Researcher: The target is an EthD domain-containing protein from Nocardia: MHLIVFSSPRAGMDEEYNTWYTEVHIPDMLEIPGVKSCTRLRAQPVGGQPPEFAYQADYDIDGDAGAVLKEIKDRSTDGRIRLSPSIDPAAMKVTVWESL

The starting nanobody is: EVQLVESGGGVVQPGGSLRLSCAASGFTLSRYIMYWYRQAAGIERELIASINKEGNTDYVDSVKGRFTISRDNSENTMYLQMNSLRAEDTGLYYCAKRDWDLDPERQTLTAELYWGQGTLVTVSS

A model of the two together, with the target as the first chain:
Amino acid sequence: MHLIVFSSPRAGMDEEYNTWYTEVHIPDMLEIPGVKSCTRLRAQPVGGQPPEFAYQADYDIDGDAGAVLKEIKDRSTDGRIRLSPSIDPAAMKVTVWESL
Amino acid sequence: EVQLVESGGGVVQPGGSLRLSCAASGFTLSRYIMYWYRQAAGIERELIASINKEGNTDYVDSVKGRFTISRDNSENTMYLQMNSLRAEDTGLYYCAKRDWDLDPERQTLTAELYWGQGTLVTVSS
């Protein structure tokens, strides 16, 4: 199972965003039971249109995807998953994908 | 019904102070991470400060040391104390909370912001 998180930094804050993502955010996500590892990707615009999200994080997850989604919501609501001033707190989308 | 009402904005000289209020209804403010945003003319709203459930605060560098979040749980109200105001602090100030849209059929979780109408702060000499 893959959990894919889409997000974007605020304009001009890519360096702070990427440092926070790697050093703070991913460790907080890895504390969730079933979240095993993360690979990060940056969007490559094609045809000149800006992407909806500039970055994605692909988490390899084991176990119940519904339980992982609930943990993300709970920990984000109470602040155990830490945010950075470099992002808009609403600039995040979490999706779940099955390996074929 | 969830409502956030910002107040306390006004016109001040550089170096002055203001205290903004965010009155919440329809939810218990202290159970959520809460945010302050500001928006200068022609610019996107920017996050400037937050306070979490435990009362821990975080600030962007441009306001750190000058702005202080606090809250009064008995009044369900959050505050932003703004000291040493600068012209660059001029803008519309919003308080906000994060709402979540969980769709188990599509297996998606989407974050959205809910905020009020804002309160205007003008810093000019």

All structures and effects on binding here are computed predictions, with no assay behind them.

Numbering each chain sequentially, the first trial is p.Arg31Asp + p.Glu54Arg. The binder's Arg31 in CDR1 and Glu54 in CDR2 only graze target Thr77 and Asp78, respectively. What happens?

Modeller: The pair is predicted to diminish binding sharply, so the start remains the baseline. The variant has no reliable placement, and such faint original contacts do not explain the loss.

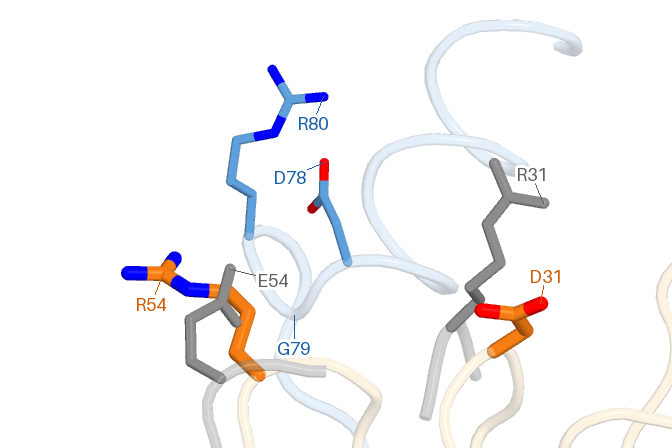
Substitutions p.Arg31Asp + p.Glu54Arg are shown near target Asp78, Gly79 and Arg80, with old side chains gray, new ones orange and target residues blue. The close-ups each come from a single predicted structure, whose polar contacts are dashed; some don't hold up in repeat predictions, and the text doesn't count them.

Researcher: What about p.Leu102Tyr + p.Leu113Asp? These CDR3 leucines rest against target Leu69 and Ala90, respectively.

Modeller: That variant underperforms in silico and is set aside. Its binding geometry is uncertain, but a bulky ring and a carboxylate may be poor replacements for leucines facing nonpolar side chains.

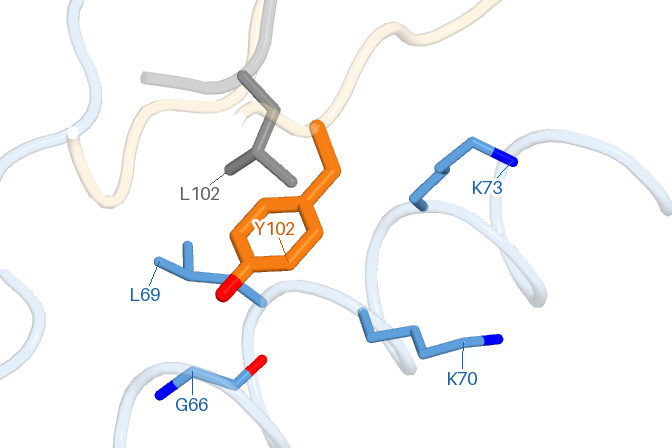
Substitution p.Leu102Tyr is shown beside target Leu69, Lys70 and Lys73.

Researcher: Take p.Leu102Asp + p.Thr110Trp, also in CDR3. Binder Leu102 meets target Leu69, while Thr110 brushes target Met92 and Lys93.

Modeller: This is expected to be a weaker binder, so the baseline stands. No dependable arrangement emerges. Charge beside target Leu69 could be costly, as could the bulk of tryptophan.

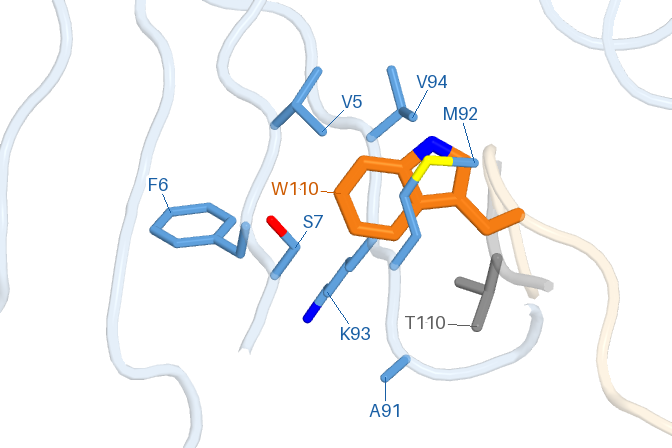
Substitution p.Thr110Trp is overlaid on the baseline pose near target Met92, Lys93 and Val94.

Researcher: How does p.Arg98Leu + p.Gln107Gly fare? In CDR3, Arg98 lies against target Pro89 and hydrogen-bonds to its backbone. Gln107 contacts target Val96, their backbones sharing a hydrogen bond.

Modeller: It outperforms in silico and becomes the baseline. Leu98 nestles against target Leu83 and Pro89, while Gly107 only skims target Leu69 and the Val94 to Val96 stretch. Binder Glu44 gains a salt bridge to target Arg10, and binder Ile33 and Leu47 reach target Asp78 and Pro85, respectively. Binder Tyr35, Tyr37 and Leu113 lose their respective contacts with target Pro89, Asp88 and Ala90. Leucine plausibly suits this nonpolar patch better than arginine, though glycine's flexibility may also contribute.

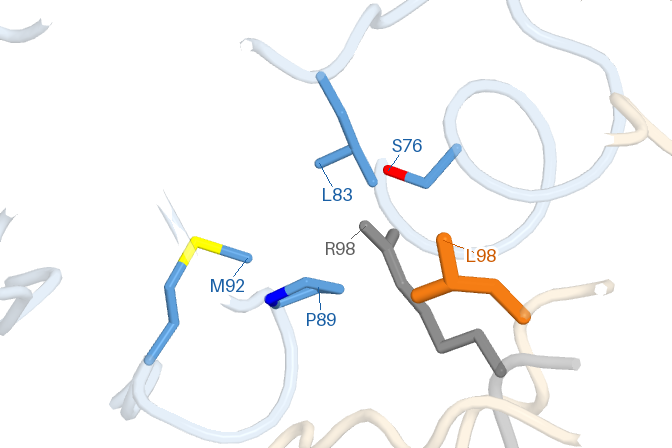
Substitution p.Arg98Leu is shown among target Ser76, Leu83, Pro89 and Met92.

Researcher: From there, consider p.Arg31Asn + p.Thr108His. Binder Arg31 lightly touches target Thr77 and Asp78, and CDR3's Thr108 grazes target Val94 and Thr95.

Modeller: The pair is predicted to be strongly deleterious and is dropped. The model cannot place it with confidence, and the marginal old contacts offer no explanation.

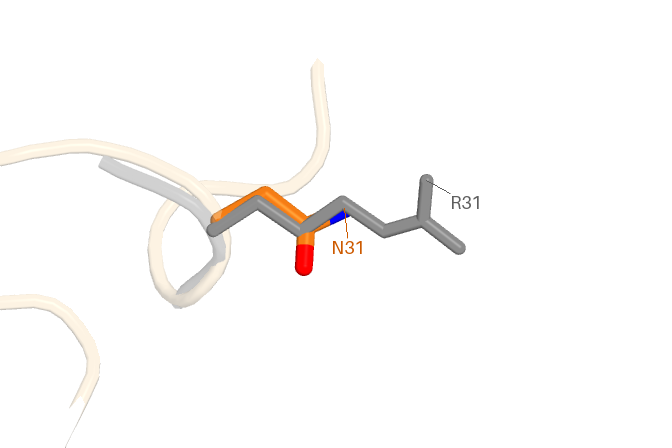
Substitution p.Arg31Asn is overlaid on the baseline pose, with no target residue close enough to draw.

Researcher: And p.Leu102Gly + p.Leu113Trp? Binder Leu102 still meets target Leu69, and Leu113 now leans on target Pro89.

Modeller: By the model, it is far less likely to bind, and the baseline holds. Its contacts are unresolved. Glycine removes a nonpolar side chain and tryptophan may crowd target Pro89, so either could be responsible.

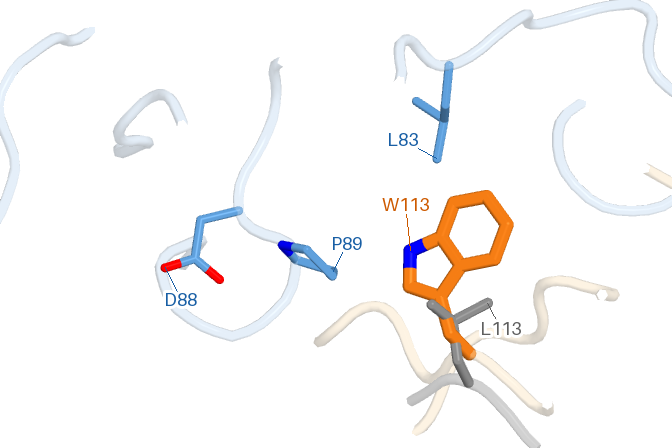
Substitution p.Leu113Trp is shown near target Leu83, Asp88 and Pro89.

Researcher: What of p.Ile33His + p.Ala111Met? CDR1's Ile33 shares a backbone hydrogen bond with target Thr77 and contacts target Asp78 and Gly79. CDR3's Ala111 sits against target Pro89.

Modeller: It underperforms badly in silico, so neither substitution is kept. There is no trustworthy pose, but both sites may lack room for these longer or bulkier side chains.

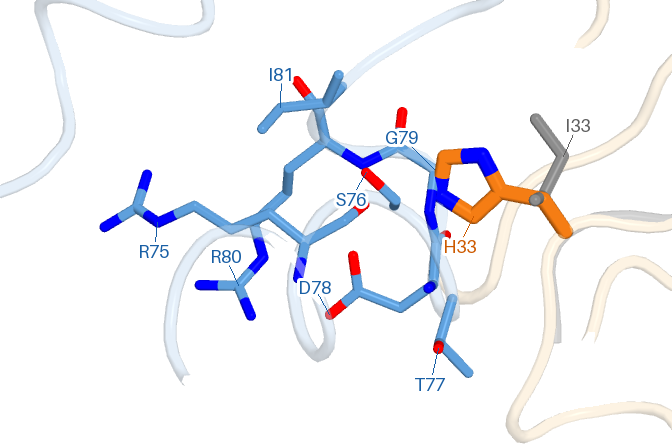
Substitution p.Ile33His is overlaid on the baseline pose near target Thr77, Asp78 and Gly79.

Researcher: Consider p.Gly107Pro + p.Thr108His. Both binder residues skim target Val94 and Thr95, with Gly107 also brushing target Leu69 and Val96.

Modeller: A much weaker binder is expected, leaving the baseline unchanged. Its placement is uncertain. Proline might restrict the loop's shape, but His108 also appears in an earlier steep loss and is equally suspect.

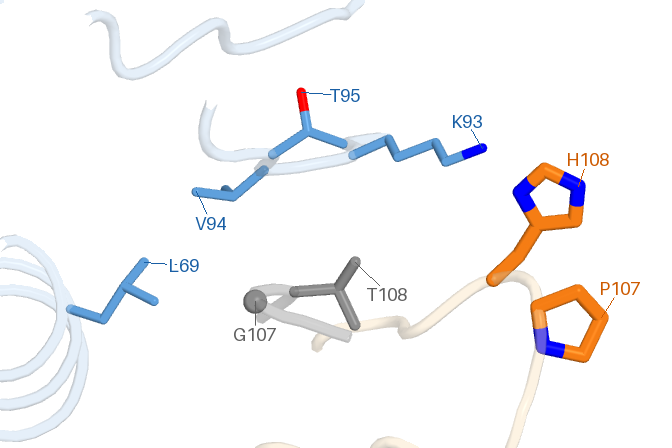
Substitutions p.Gly107Pro + p.Thr108His are overlaid on the baseline pose near target Leu69, Val94 and Thr95.

Researcher: What about p.Trp100Leu + p.Leu109Ile in CDR3? Trp100 lies against target Lys73 and Ser76. Leu109 contacts target Ile72, Lys73 and Val94, with a backbone hydrogen bond to that valine.

Modeller: Together they are predicted to boost binding, and both enter the baseline. Leu100 keeps the same partners. Ile109 contacts target Leu69, Ile72 and Val94, without the hydrogen bond. Binder Ile33 also reaches target Arg82, and Leu102 reaches target Lys73. A smaller residue at 100 may let the loop settle against the target helix, though neither substitution is isolated.

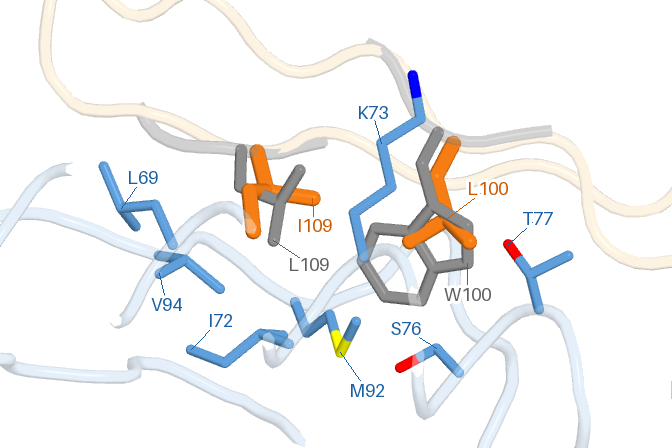
Substitutions p.Trp100Leu + p.Leu109Ile are shown with target Leu69, Ile72, Lys73, Ser76 and Val94.

Researcher: Next is p.Leu98Glu + p.Leu113Glu. Both binder leucines touch target Pro89, and Leu113 also meets target Leu83.

Modeller: This is predicted to diminish binding greatly and is not retained. No reliable complex emerges. The likely cost is bringing two negative charges onto a nonpolar patch, where they would shed water with little compensation.

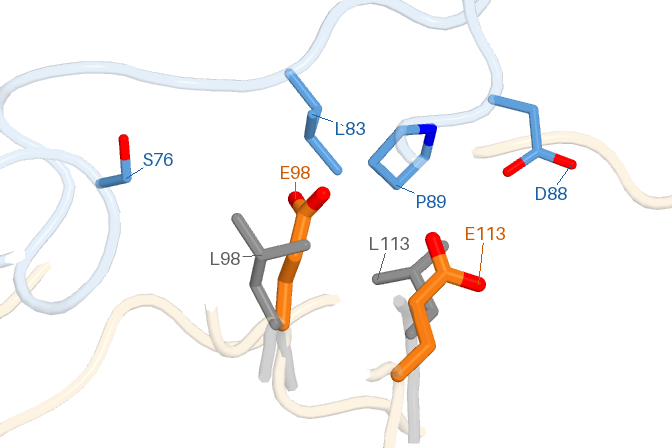
Substitutions p.Leu98Glu + p.Leu113Glu are overlaid on the baseline pose near target Leu83, Asp88 and Pro89.

Researcher: How about p.Asn52Gly + p.Ile109Tyr? CDR2's Asn52 rests on target Gly79, and binder Ile109 sits among target Leu69, Ile72 and Val94.

Modeller: The model finds it much less likely to bind, so the baseline stays. The new contacts are uncertain. Tyrosine may be too large for that aliphatic cluster, while glycine gives up the side chain facing target Gly79.

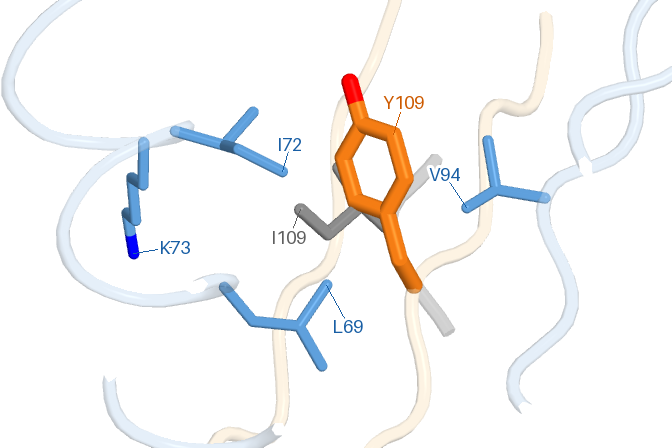
Substitution p.Ile109Tyr is shown among target Leu69, Ile72, Lys73 and Val94.

Researcher: And p.Leu100Gln + p.Ile109Val? Binder Leu100 contacts target Lys73 and Ser76, while Ile109 occupies that same cluster.

Modeller: The variant underperforms in silico and is left behind. It adopts a different pose: Gln100 hydrogen-bonds to the backbone of target Ser76, Ile81 and Leu83 and leans on that leucine, while Val109 meets target Ile87, Pro89 and Met92. The new bonds apparently do not repay the loss of the original nonpolar fit.

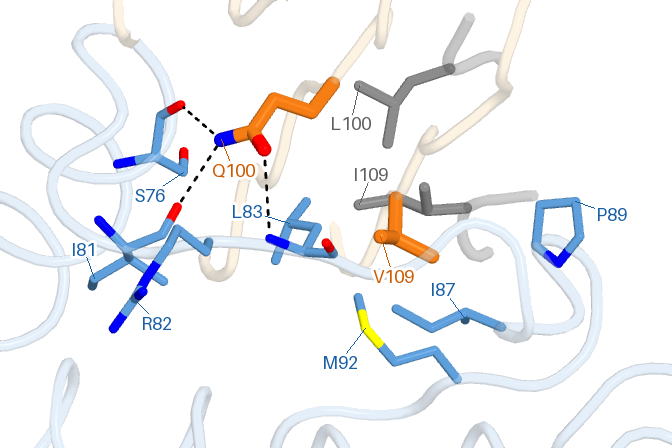
Substitutions p.Leu100Gln + p.Ile109Val are shown near target Ser76, Leu83 and Pro89, with the old binder overlaid on the new pose.

Researcher: Take p.Asn52Thr + p.Leu100Asn. Binder Asn52 touches target Gly79, and Leu100 lies along target Lys73 and Ser76.

Modeller: The prediction is strongly deleterious, and the baseline is kept. The pose is unresolved. As with glutamine, a polar amide at 100 may suit this helix face poorly, though threonine's share is unknown.

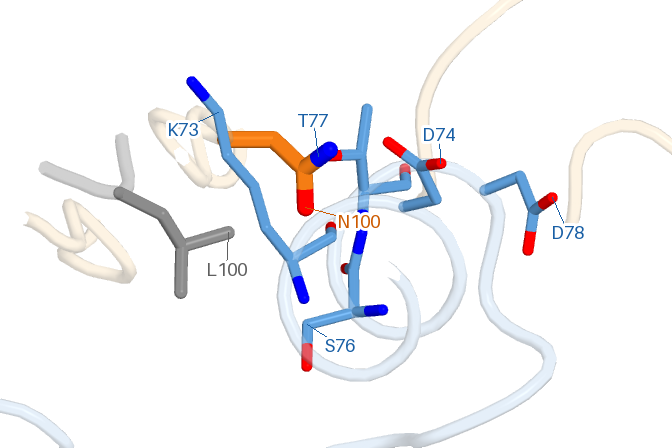
Substitution p.Leu100Asn is overlaid on the baseline pose near target Lys73, Ser76 and Thr77.

Researcher: What does p.Tyr35Ser + p.Leu102Ile do? CDR1's Tyr35 lies against target Leu83 and hydrogen-bonds to its backbone. Binder Leu102 contacts target Leu69 and Lys73.

Modeller: It is expected to be a far weaker binder and is discarded. Without a dependable pose the cause is uncertain, but serine is probably too short to replace tyrosine's contacts, and isoleucine's branching may fit the helix less well.

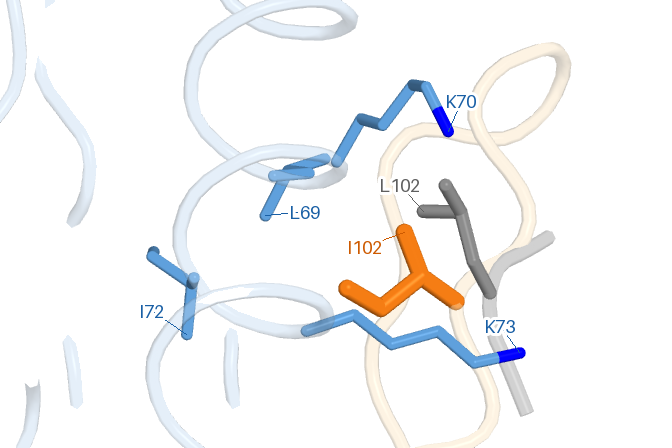
Substitution p.Leu102Ile is shown beside target Leu69, Lys70 and Lys73.

Researcher: Consider p.Tyr35Arg + p.Gly107Pro. Binder Tyr35 has those contacts with target Leu83, and Gly107 grazes target Leu69 and Val94 through Val96.

Modeller: In silico it underperforms by a wide margin, so the baseline holds. No convincing placement emerges. Arginine may be a poor substitute for a ring against leucine, and proline may again constrain CDR3.

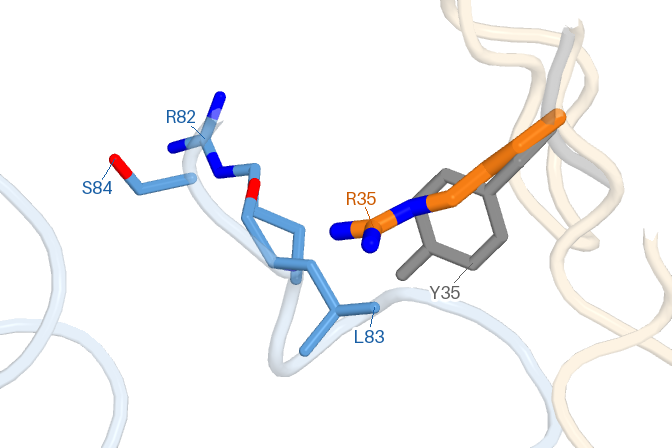
Substitution p.Tyr35Arg is overlaid on the baseline pose near target Arg82, Leu83 and Ser84.

Researcher: What about p.Ile33Gly + p.Ile109Leu? Binder Ile33 has its backbone bond to target Thr77 and touches target Asp78, Gly79 and Arg82. Ile109 contacts target Leu69, Ile72 and Val94.

Modeller: The pair is predicted to be beneficial and is carried into the baseline. Gly33 makes backbone-to-backbone hydrogen bonds with target Thr77 and Asp78, and Leu109 rests on target Ile72 and Lys73. Binder Leu98 gains target Ser76, and Leu100 gains target Thr77. The binder loses Tyr35's hydrogen bond, Asp58's salt bridge to target Arg82 and Leu102's contact with target Lys73. Glycine may let the backbones approach more closely. Both directions of the leucine and isoleucine swap at 109 accompany gains, so neither residue is clearly preferred.

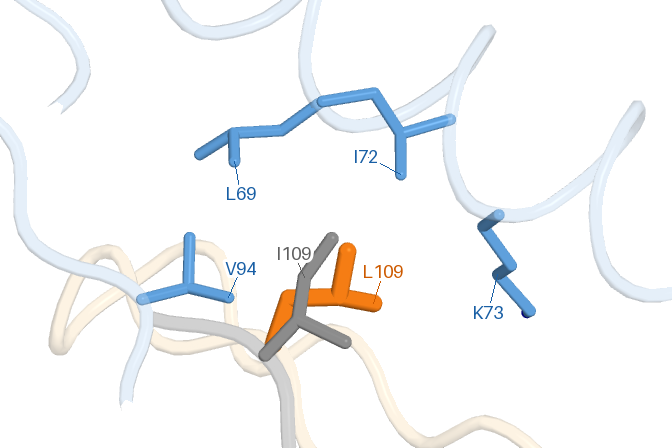
Substitution p.Ile109Leu is shown among target Leu69, Ile72, Lys73 and Val94.

Researcher: And p.Tyr32His + p.Gly33Ala in CDR1? Tyr32 leans on target Thr77, while Gly33 bonds to the backbone of target Thr77 and Asp78.

Modeller: That is predicted to be about neutral, and the baseline stays. His32 keeps the contact with target Thr77, and Ala33 keeps its bond there but loses the one to target Asp78. Another ring paired with a small residue seems sufficient.

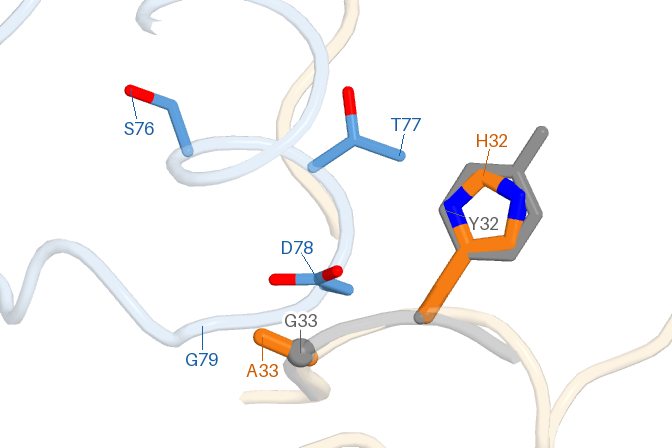
Substitutions p.Tyr32His + p.Gly33Ala are shown beside target Thr77, Asp78 and Gly79.

Researcher: How does p.Glu54Arg + p.Leu100Trp fare? Binder Glu54 just reaches target Arg80, and Leu100 contacts target Lys73, Ser76 and Thr77.

Modeller: It is predicted to diminish binding severely and is not adopted. Trp100 keeps those partners and adds target Met92. Arg54 presses against target Arg80, and binder Lys53 also nears that positive charge while gaining a salt bridge to target Asp78. Binder Leu98 and Leu102 lose target Ser76 and Lys70, respectively. Charge repulsion is a plausible cause, consistent with the earlier Arg54 variant, but tryptophan's bulk may contribute.

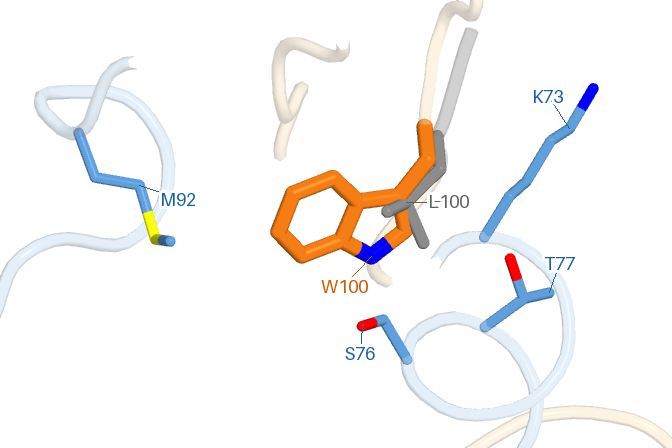
Substitution p.Leu100Trp is shown with target Lys73, Ser76, Thr77 and Met92.

Researcher: Which design ranks highest overall?

Modeller: The one carrying p.Ile33Gly + p.Arg98Leu + p.Trp100Leu + p.Gln107Gly, with binder position 109 back at leucine. It is expected to be a much stronger binder than the start, and its interface is modelled with confidence. Its sequence is: EVQLVESGGGVVQPGGSLRLSCAASGFTLSRYGMYWYRQAAGIERELIASINKEGNTDYVDSVKGRFTISRDNSENTMYLQMNSLRAEDTGLYYCAKLDLDLDPERGTLTAELYWGQGTLVTVSS

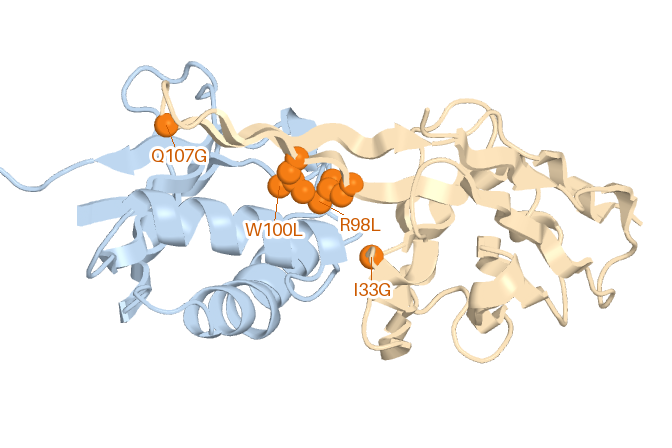
The whole final complex is shown with the target pale blue, the binder pale orange and side chains that differ from the start as orange spheres.

Researcher: What does this target want from a binder?

Modeller: The predictions favor medium-sized aliphatic side chains in CDR3. Binder Leu100, Leu102 and Leu109 cover the target's helical face from Leu69 to Thr77, with isoleucine also acceptable at 109. Binder Leu98, Ala111 and Leu113 gather around target Pro89, and glycine is accommodated at 107.

They also favor a small residue at binder position 33, whose backbone bonds to the target around Thr77, with a ring at 32 and Tyr35 against target Leu83. Binder Asn52 and Lys53 meet target Gly79 and Asp78. In the framework, Leu47 and Val60 cover target Pro85, and Glu44 pairs with target Arg10.

Because substitutions come in pairs, individual preferences remain inferences. Still, the predictions argue against acidic residues at binder positions 98, 102 and 113, polar amides at 100, proline at 107, large aromatics at 102, 109 and 113, and positive charge at 54 beside target Arg80.